# Tuning a Nanobody Against a Putative Transcriptional Regulator

The target, a putative transcriptional regulator from Cyanophyceae: MRLTTRATYSIRALLDLAMLGQVASVRAIAERQQIPAPYLEKLLIELRQAGLVCSQRGAQGGYRLARAPRRIPISAILAAVGESLDPLPAERAGAQQEGSADGLDWVTEALWRRIAQRVEQVLEETTLEDLYFDARSWQAAQSQGGGFVV

The starting nanobody: DVQLVESGGGLVQPGGSLRLSCAASGFTFSSYALSWFRQAPGKEREFIGAITSVNGRTYYAVSEKGRFTISRDNSKNTLYLQMNSLRPEDTAVYYCAANNLGDGSSLGPSLIYWGQGTLVTVSS

Folding the sequences together gives this model.
């Protein structure tokens, strides 16, 4: 189970905006985050439609967050770009498919449902604020025991 | 008027422990993420760790993991830093900071409000 390119780029773009703390153009975000600008523009449109970013017109235009980072759970980011980390998405739809006659497939499906629920809970509980401080922690480690982060 | 005041610094022997406090006023304490920084003589100010506003999760610079513990008491509007197993390299001025992470309309890329600092000296 892993994040897709769409999910990864969307999280990085939103984190970039959170760290910058102001309006940024698609080009500026794309350059900082090493994301192809046309791809990023498509993702930002989806994120805007989901209410996670606002666009701003004009020569100083671009995007900013529509909510504070503490109000943006990771699950909302994934949903905005049509992504899921469900461990068993396809096989879950046919829970009454071929399985063990003694019902042991039912037990293993219950196990995977429990895992999926736990994954969903983590994605709901983790916010962009959490990722902001994860990034700050890594930046401090990169400067050999920390450095000033403004 | 946001105000952050650190206290609890002083002289401590290597291997000792010290608890720093940061008293906050002028804002809704429970709504802010809070951080500790330090600055040793002749060095840049460095991030020690943070505690989030919503879920109270803590984040530490990797180099300081395990010796330092950050906590907050919202009923007292106070942030704490517990430091154990202190070393001479921990000698620094320690600062608390309050993060005003907003929606990009009023928020900078980093911490906005700083305390005045409290000196910790670790020496025999």
């Amino acid at each position: 189970m892993r994040l897709t390119t769409r999910a990864t780029y969307s999280i990085r773009a939103l984190l970039d905006l959170a760290m910058l703390g102001q309006v940024a153009s698609v080009r500026a975000i794309a350059e900082r985050q090493q994301i192809p600008a046309p791809y990023l523009e498509k993702l930002l449109i989806e994120l805007r439609q989901a209410g996670l970013v606002c666009s701003q017109r004009g020569a100083q235009g671009g995007y900013r967050l529509a909510r504070a980072p503490r109000r943006i759970p990771i699950s909302a980011i994934l949903a905005a770009v049509g992504e899921s980390l469900d461990p068993l998405p396809a096989e879950r739809a046919g829970a009454q498919q071929e399985g063990s006659a003694d019902g042991l497939d039912w037990v293993t499906e219950a196990l995977w449902r429990r895992i999926a629920q736990r994954v969903e809970q983590v994605l709901e509980e983790t916010t962009l604020e959490d990722l902001y401080f994860d990034a700050r922690s890594w930046q401090a480690a990169q400067s050999q025991g920390g450095g000033f982060v403004v | 008027d946001v105000q952050l005041v650190e206290s609890g610094g002083g002289l401590v022997q290597p291997g000792g422990s010290l608890r720093l406090s940061c008293a906050a006023s002028g804002f809704t304490f429970s709504s802010y993420a809070l951080s500790w920084f330090r600055q040793a003589p002749g060095k840049e100010r460095e991030f020690i760790g943070a505690i989030t506003s919503v879920n109270g999760r803590t984040y530490y610079a990797v180099s300081e993991k395990g010796r330092f513990t950050i906590s907050r008491d919202n009923s007292k509007n106070t942030l704490y830093l517990q430091m154990n197993s202190l070393r001479p390299e921990d000698t620094a001025v320690y600062y608390c900071a309050a993060n005003n992470l907003g929606d990009g309309s009023s928020l900078g890329p980093s911490l906005i409000y700083w305390g005045q600092g409290t000196l910790v000296t670790v020496s025999s």

The site comprised a target helix bearing acidic Glu129, Asp130 and Asp134 beside aromatic Tyr132 and Phe133, plus an arginine-rich stretch from Arg64 to Arg70. Numbering is sequential along each chain and follows no antibody scheme.

Each mutant was built from the incumbent, the best binder so far. All structures and outcomes were model predictions, untested by experiment.

## 1. S110I

With S110I, the binder's engagement was predicted to be impaired. Ser110, in its CDR3 loop, had no stable target contact, and the mutant could not be placed reliably. The contacts left this loss unexplained.

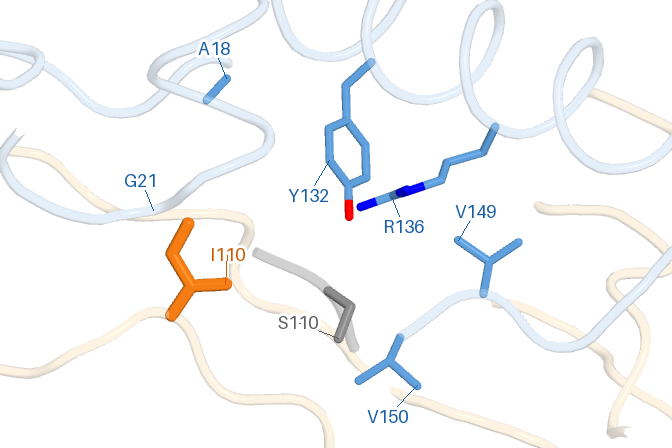
S110I on the incumbent's pose (old side chain gray, new orange), with target residues including Tyr132 and Arg136 in blue. These views use one predicted model apiece and draw its polar contacts as dashes; the text follows the consensus of the predictions, so the two can differ.

## 2. S31D/R57N

The computed verdict on S31D/R57N was beneficial, and both mutations were kept. In CDR1, Ser31 had grazed target Arg70; Asp31 packed against it and formed a backbone hydrogen bond. In CDR2, Asn57 replaced arginine's salt bridge to target Asp130 with a hydrogen bond and lost the bond to target Thr126. An acid plausibly suited the basic stretch, but neither mutation was tested alone.

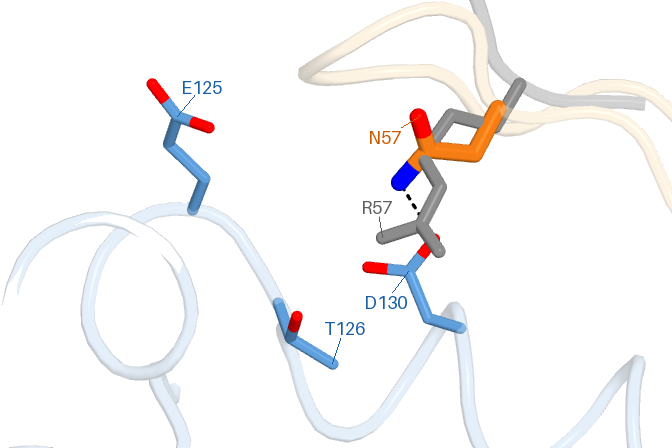
R57N with target Glu125, Thr126 and Asp130.

## 3. N99F/D103S/L107D/P109R

Computationally, N99F/D103S/L107D/P109R bound better than the incumbent and replaced it. Asn99 had only brushed target Tyr132, whereas Phe99 packed against target Phe133 and Phe148. Ser103 surrendered aspartate's salt bridge to target Arg64 and backbone bond to target Leu65, while Asp107 and Arg109 gained only glancing contacts. Aromatic burial may have outweighed the losses, though credit belonged to the whole set.

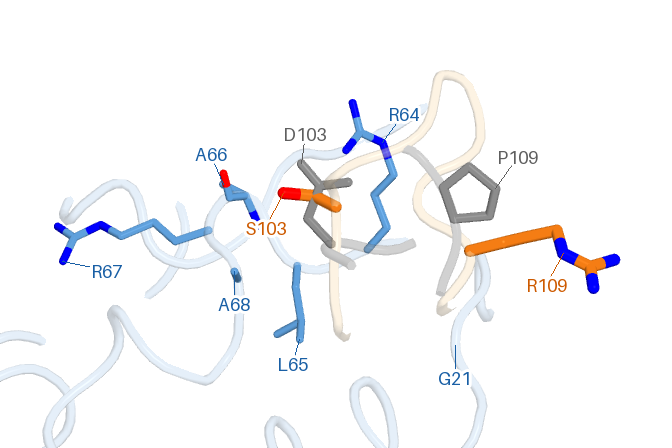
D103S and P109R with target Gly21 and Arg64 through Ala68.

## 4. G108E

The modeled complex suggested that G108E tightened binding, and it was carried forward. Gly108 had skimmed target Gly21; Glu108 instead skimmed target Arg67 and Ala68. Among other shifts, binder Asn100 gained a hydrogen bond to target Arg70, and binder Leu101 traded target Phe133 for Glu129. Negative charge near the arginines may have helped seat CDR3.

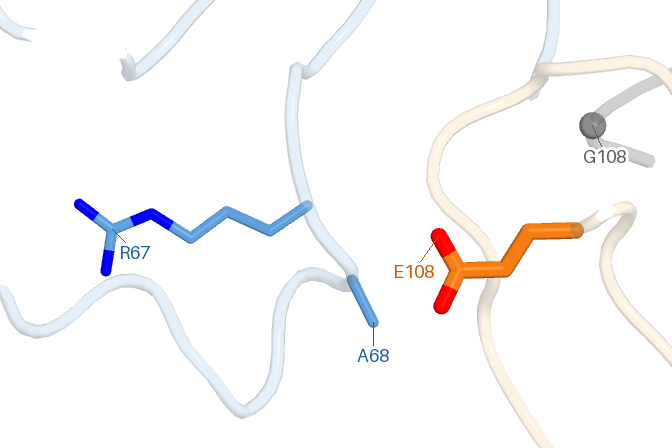
G108E on the mutant's pose, with target Arg67 and Ala68.

## 5. T52Y/E108V

Taking on T52Y/E108V was expected to impair engagement severely. No reliable pose emerged. Thr52 had packed against target Asp130, where a tyrosine ring might not fit, and valine removed the newly acquired charge.

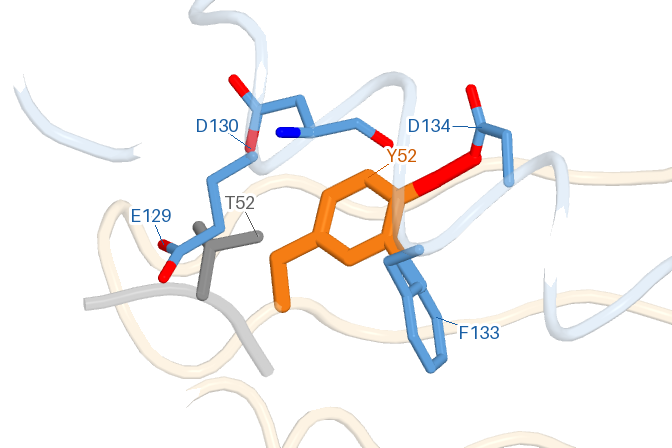
T52Y with target Glu129, Asp130, Phe133 and Asp134.

## 6. Y59R/F99Y/G104Y/S105Y

The prediction for Y59R/F99Y/G104Y/S105Y was detrimental. Arg59 exchanged tyrosine's hydrogen bond to target Asp130 for salt bridges to target Asp130 and Asp134. Tyr99 retained the aromatic contacts and Tyr104 packed against target Gly21 and Leu65, but Tyr105 lost target Arg64. The pose moved, and binder Asn100 lost its hydrogen bond, perhaps offsetting the gains.

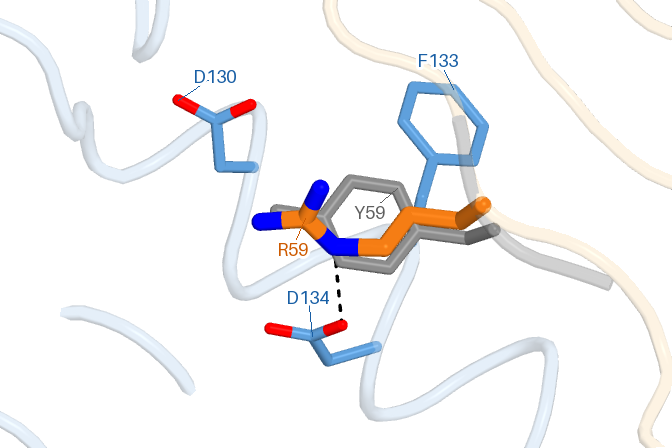
Y59R with target Asp130, Phe133 and Asp134.

## 7. T52N/L101Y/G102H/S103V

In the calculations, T52N/L101Y/G102H/S103V bound far less favorably than the incumbent. Its placement was uncertain. Leu101 had nestled against target Pro69, Glu129 and Tyr132, and Ser103 had by now regained the backbone bond to target Leu65. Larger side chains may have crowded this loop, although losing Thr52 could also have mattered.

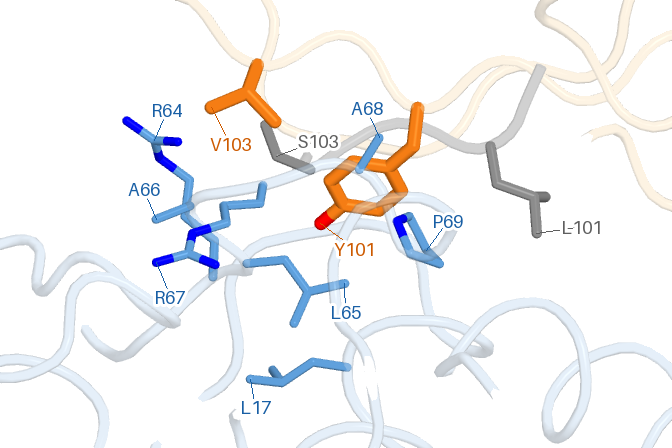
L101Y and S103V with target Arg64 through Pro69.

## 8. F99D/S105D/D107L/E108G

Modeling suggested that F99D/S105D/D107L/E108G greatly loosened binding. Phe99 had packed against target Tyr132 and Phe133; Asp99 scarcely reached the former. Asp105 lost target Arg64, Leu107 and Gly108 made only faint contacts, and the pose shifted. A carboxylate probably suited the aromatic patch poorly.

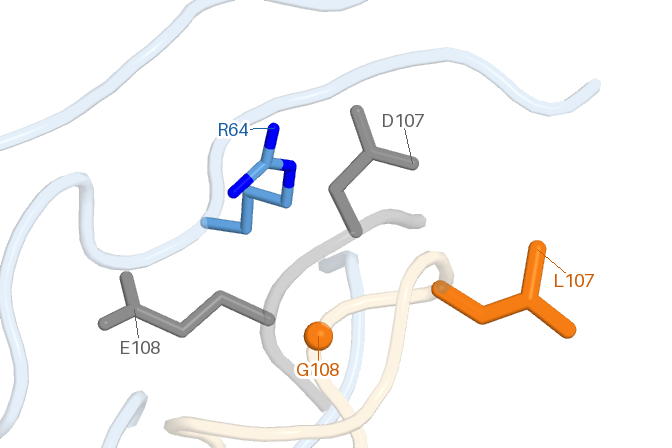
E108G and D107L on the mutant's pose, with target Arg64.

## 9. D31Y/A33H/S105W/E108W

With D31Y/A33H/S105W/E108W, predicted engagement fell sharply. Ala33 had fitted against target Glu129 and Phe133, and Ser105 against target Arg64, while Asp31 and Glu108 lightly touched the basic stretch. Added bulk or lost charge might have been responsible, but no dependable pose was available to distinguish them.

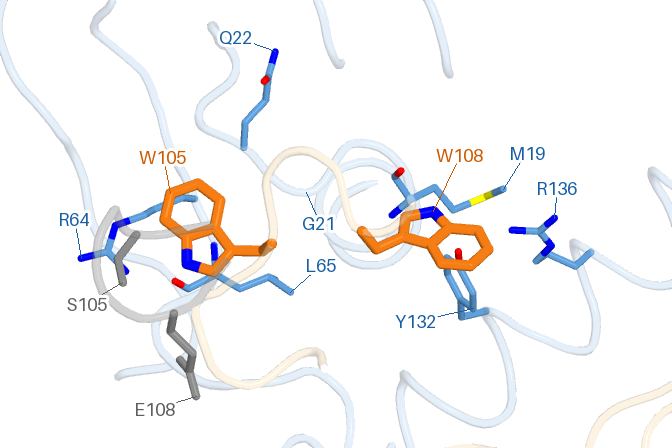
S105W and E108W on the incumbent's pose, with target residues including Gly21, Arg64 and Leu65.

## 10. T52H

The computed verdict on T52H was strongly detrimental. Threonine had rested against target Asp130, and this single mutation left no credible pose. The position probably lacked room for a ring.

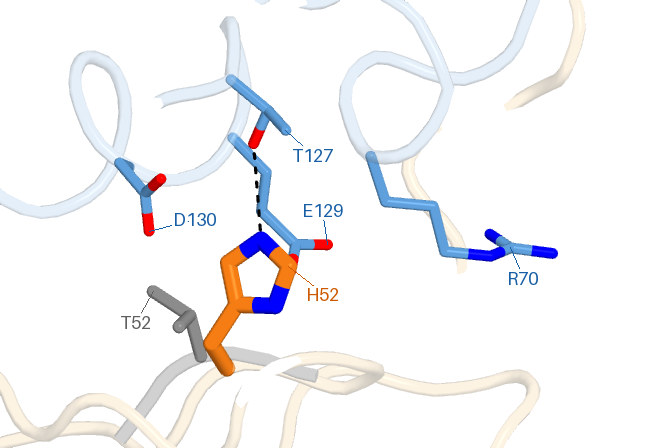
T52H with target Arg70, Thr127, Glu129 and Asp130.

## 11. S53L/G102A

Computationally, S53L/G102A bound much worse than the incumbent. Its pose was unresolved. Ser53 had hydrogen-bonded to target Glu129 through both backbone and side chain, and leucine lacked the hydroxyl. Alanine also added a methyl group near target Pro69, so either mutation could have contributed.

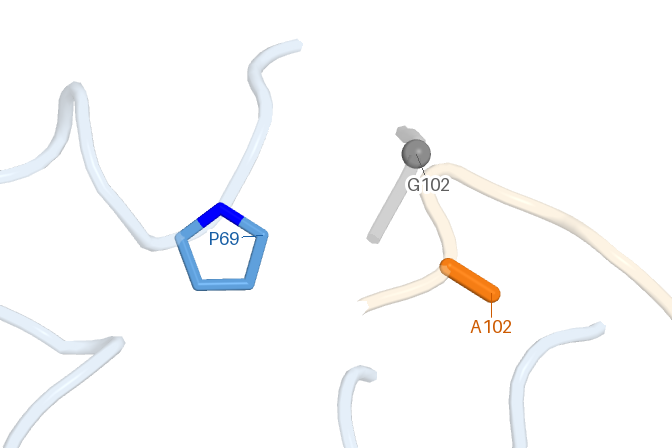
G102A with target Pro69.

## 12. A33Y/N100E

The model indicated that A33Y/N100E loosened binding substantially. No convincing arrangement was found. Tyrosine may have overfilled Ala33's space against target Glu129 and Phe133. Glutamate replaced the asparagine bonded to target Arg70, and its complementary charge did not rescue the pair.

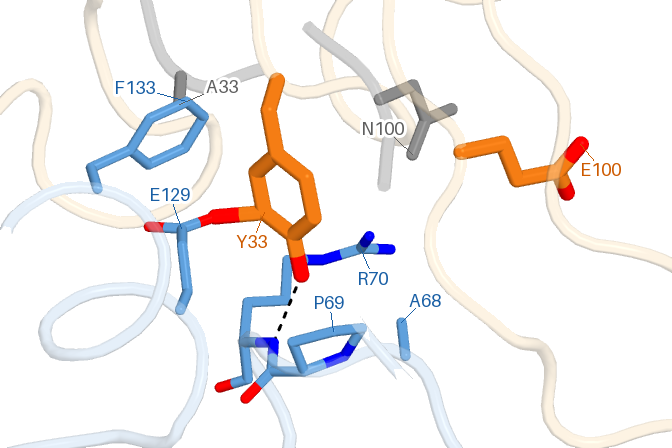
A33Y and N100E with target residues including Arg70, Glu129 and Phe133.

## 13. V54G/N57R/D107L/E108G

Adopting V54G/N57R/D107L/E108G was predicted to weaken engagement greatly. Arg57 recovered its salt bridge to target Asp130, but Gly54 lost valine's packing against target Arg70. Leu107 and Gly108 made only marginal contacts. Losing valine and two acids near the basic stretch plausibly outweighed the restored bridge.

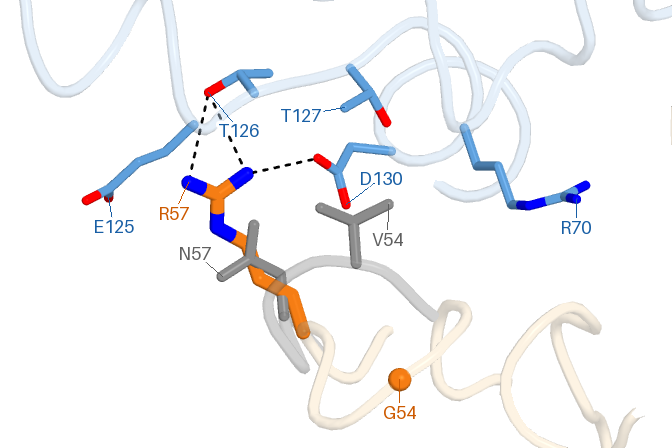
N57R and V54G with target residues including Arg70 and Asp130.

## 14. Y59H

Y59H was computed to be about neutral, so the incumbent stayed. Histidine kept tyrosine's hydrogen bond to target Asp130 and packing against target Phe133, while hydrogen-bonding to target Asp134 instead of packing against it. Either polar ring apparently served this mixed surface.

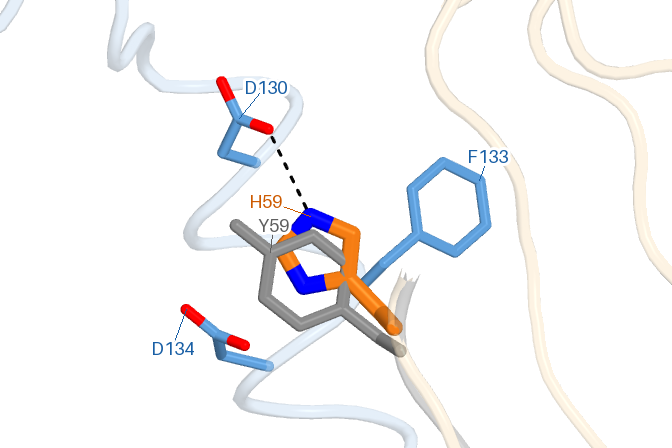
Y59H with target Asp130, Phe133 and Asp134.

## 15. V54Q/F99Y/S105Y/E108M

In the model, V54Q/F99Y/S105Y/E108M bound less favorably than the incumbent. Tyr99 preserved the aromatic packing, but Gln54 and Tyr105 only grazed target Arg70 and Arg64, respectively, and Met108 had no lasting contact. Although binder Asp31 gained a salt bridge to target Arg70 in the shifted pose, looser packing may have cost more.

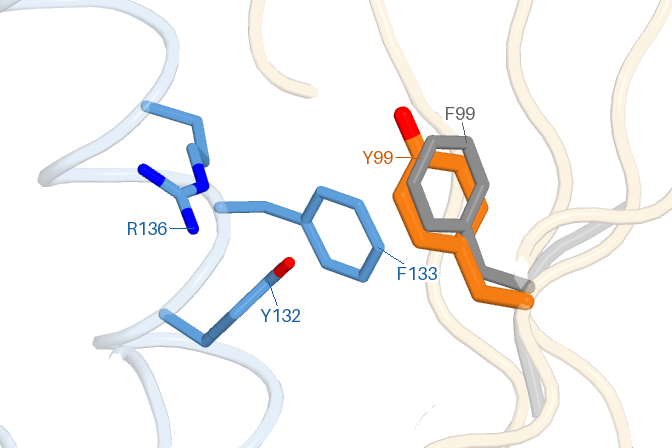
F99Y with target Tyr132, Phe133 and Arg136.

## 16. S53R/S103L

Modeling suggested that S53R/S103L made binding far looser. The mutant could not be positioned with confidence. Both serines had formed hydrogen bonds, Ser53 to target Glu129 and Ser103 through its backbone to target Leu65. Longer side chains may have prevented such close approaches.

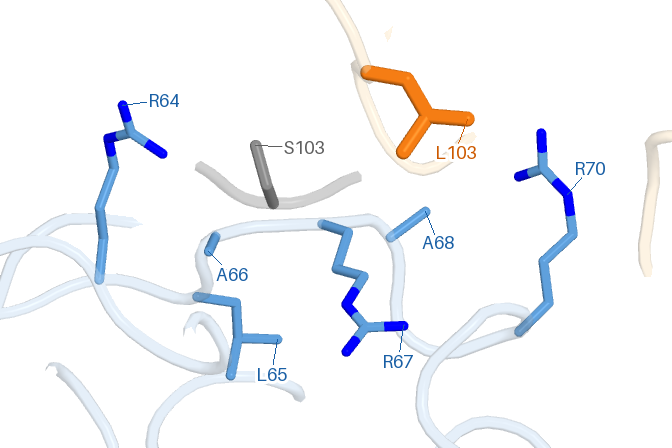
S103L on the incumbent's pose, with target Arg64 through Ala68 and Arg70.

## 17. V54G/F99D

With V54G/F99D, engagement was expected to suffer heavily. Gly54 lost target Arg70, Asp99 lost the packing against target Tyr132 and Phe133, and the binder shifted. Each mutation had appeared in another large loss, suggesting that these hydrophobic contacts mattered, though neither was isolated.

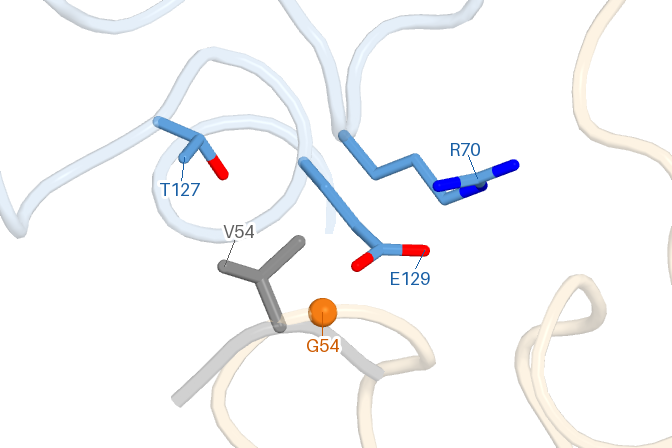
V54G with target Arg70, Thr127 and Glu129.

## 18. Y59R/G102A

The predicted verdict on Y59R/G102A was strongly detrimental. Arg59 again formed salt bridges to target Asp130 and Asp134, while Ala102, like glycine, brushed target Ala68 and Pro69. Binder Val62 and Leu101 lost some packing, but the contacts did not readily explain so large a decline.

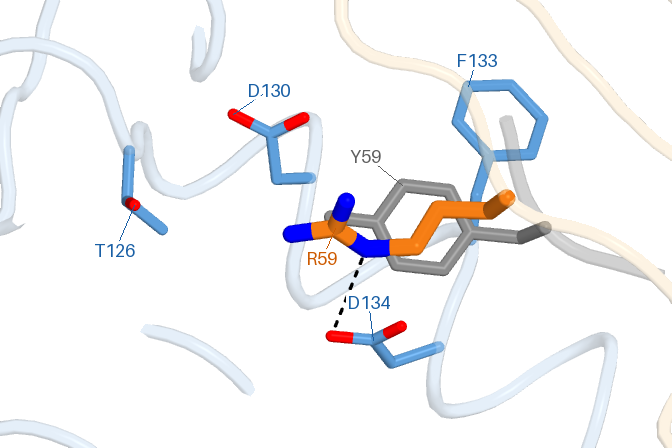
Y59R with target Thr126, Asp130, Phe133 and Asp134.

## What the predictions favored

The best design was mutant 4, carrying S31D/R57N/N99F/D103S/L107D/G108E/P109R: DVQLVESGGGLVQPGGSLRLSCAASGFTFSDYALSWFRQAPGKEREFIGAITSVNGNTYYAVSEKGRFTISRDNSKNTLYLQMNSLRPEDTAVYYCAAFNLGSGSSDERSLIYWGQGTLVTVSS

It was predicted to bind far better than the starting nanobody, with moderate confidence in its interface.

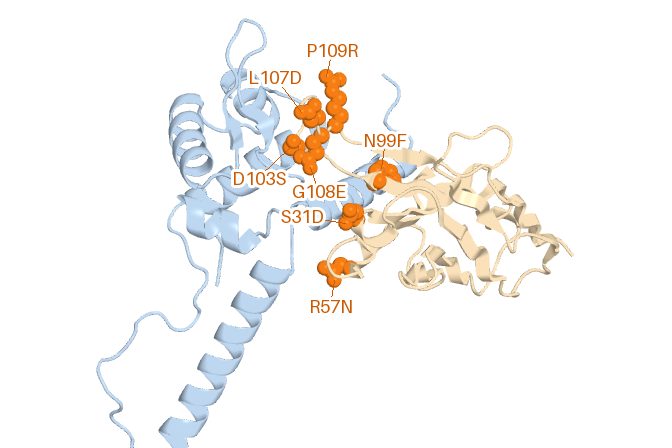
The final complex, with the target pale blue, the binder pale orange and mutated side chains as orange spheres.

Against the target helix, the predictions favored compact binder residues at Ala33, Thr52 and Ser53, hydrogen bonding from Ser53, Asn55 and Asn57, and a polar ring, tyrosine or histidine, at 59. Hydrophobic Phe47, Phe99 and Leu101 on the binder covered the target's aromatic patch.

Along the target's basic stretch, they favored binder Val54 for packing, Asn100 for hydrogen bonding, small residues from 102 to 105, and glutamate at 108.

The clearest things to avoid were a ring at 52 and isoleucine at 110. Combined mutations also argued, less directly, against bulk at 33, 53 or 102 to 105, glycine at 54, aspartate at 99, and arginine at 57 or 59, despite the salt bridges it offered.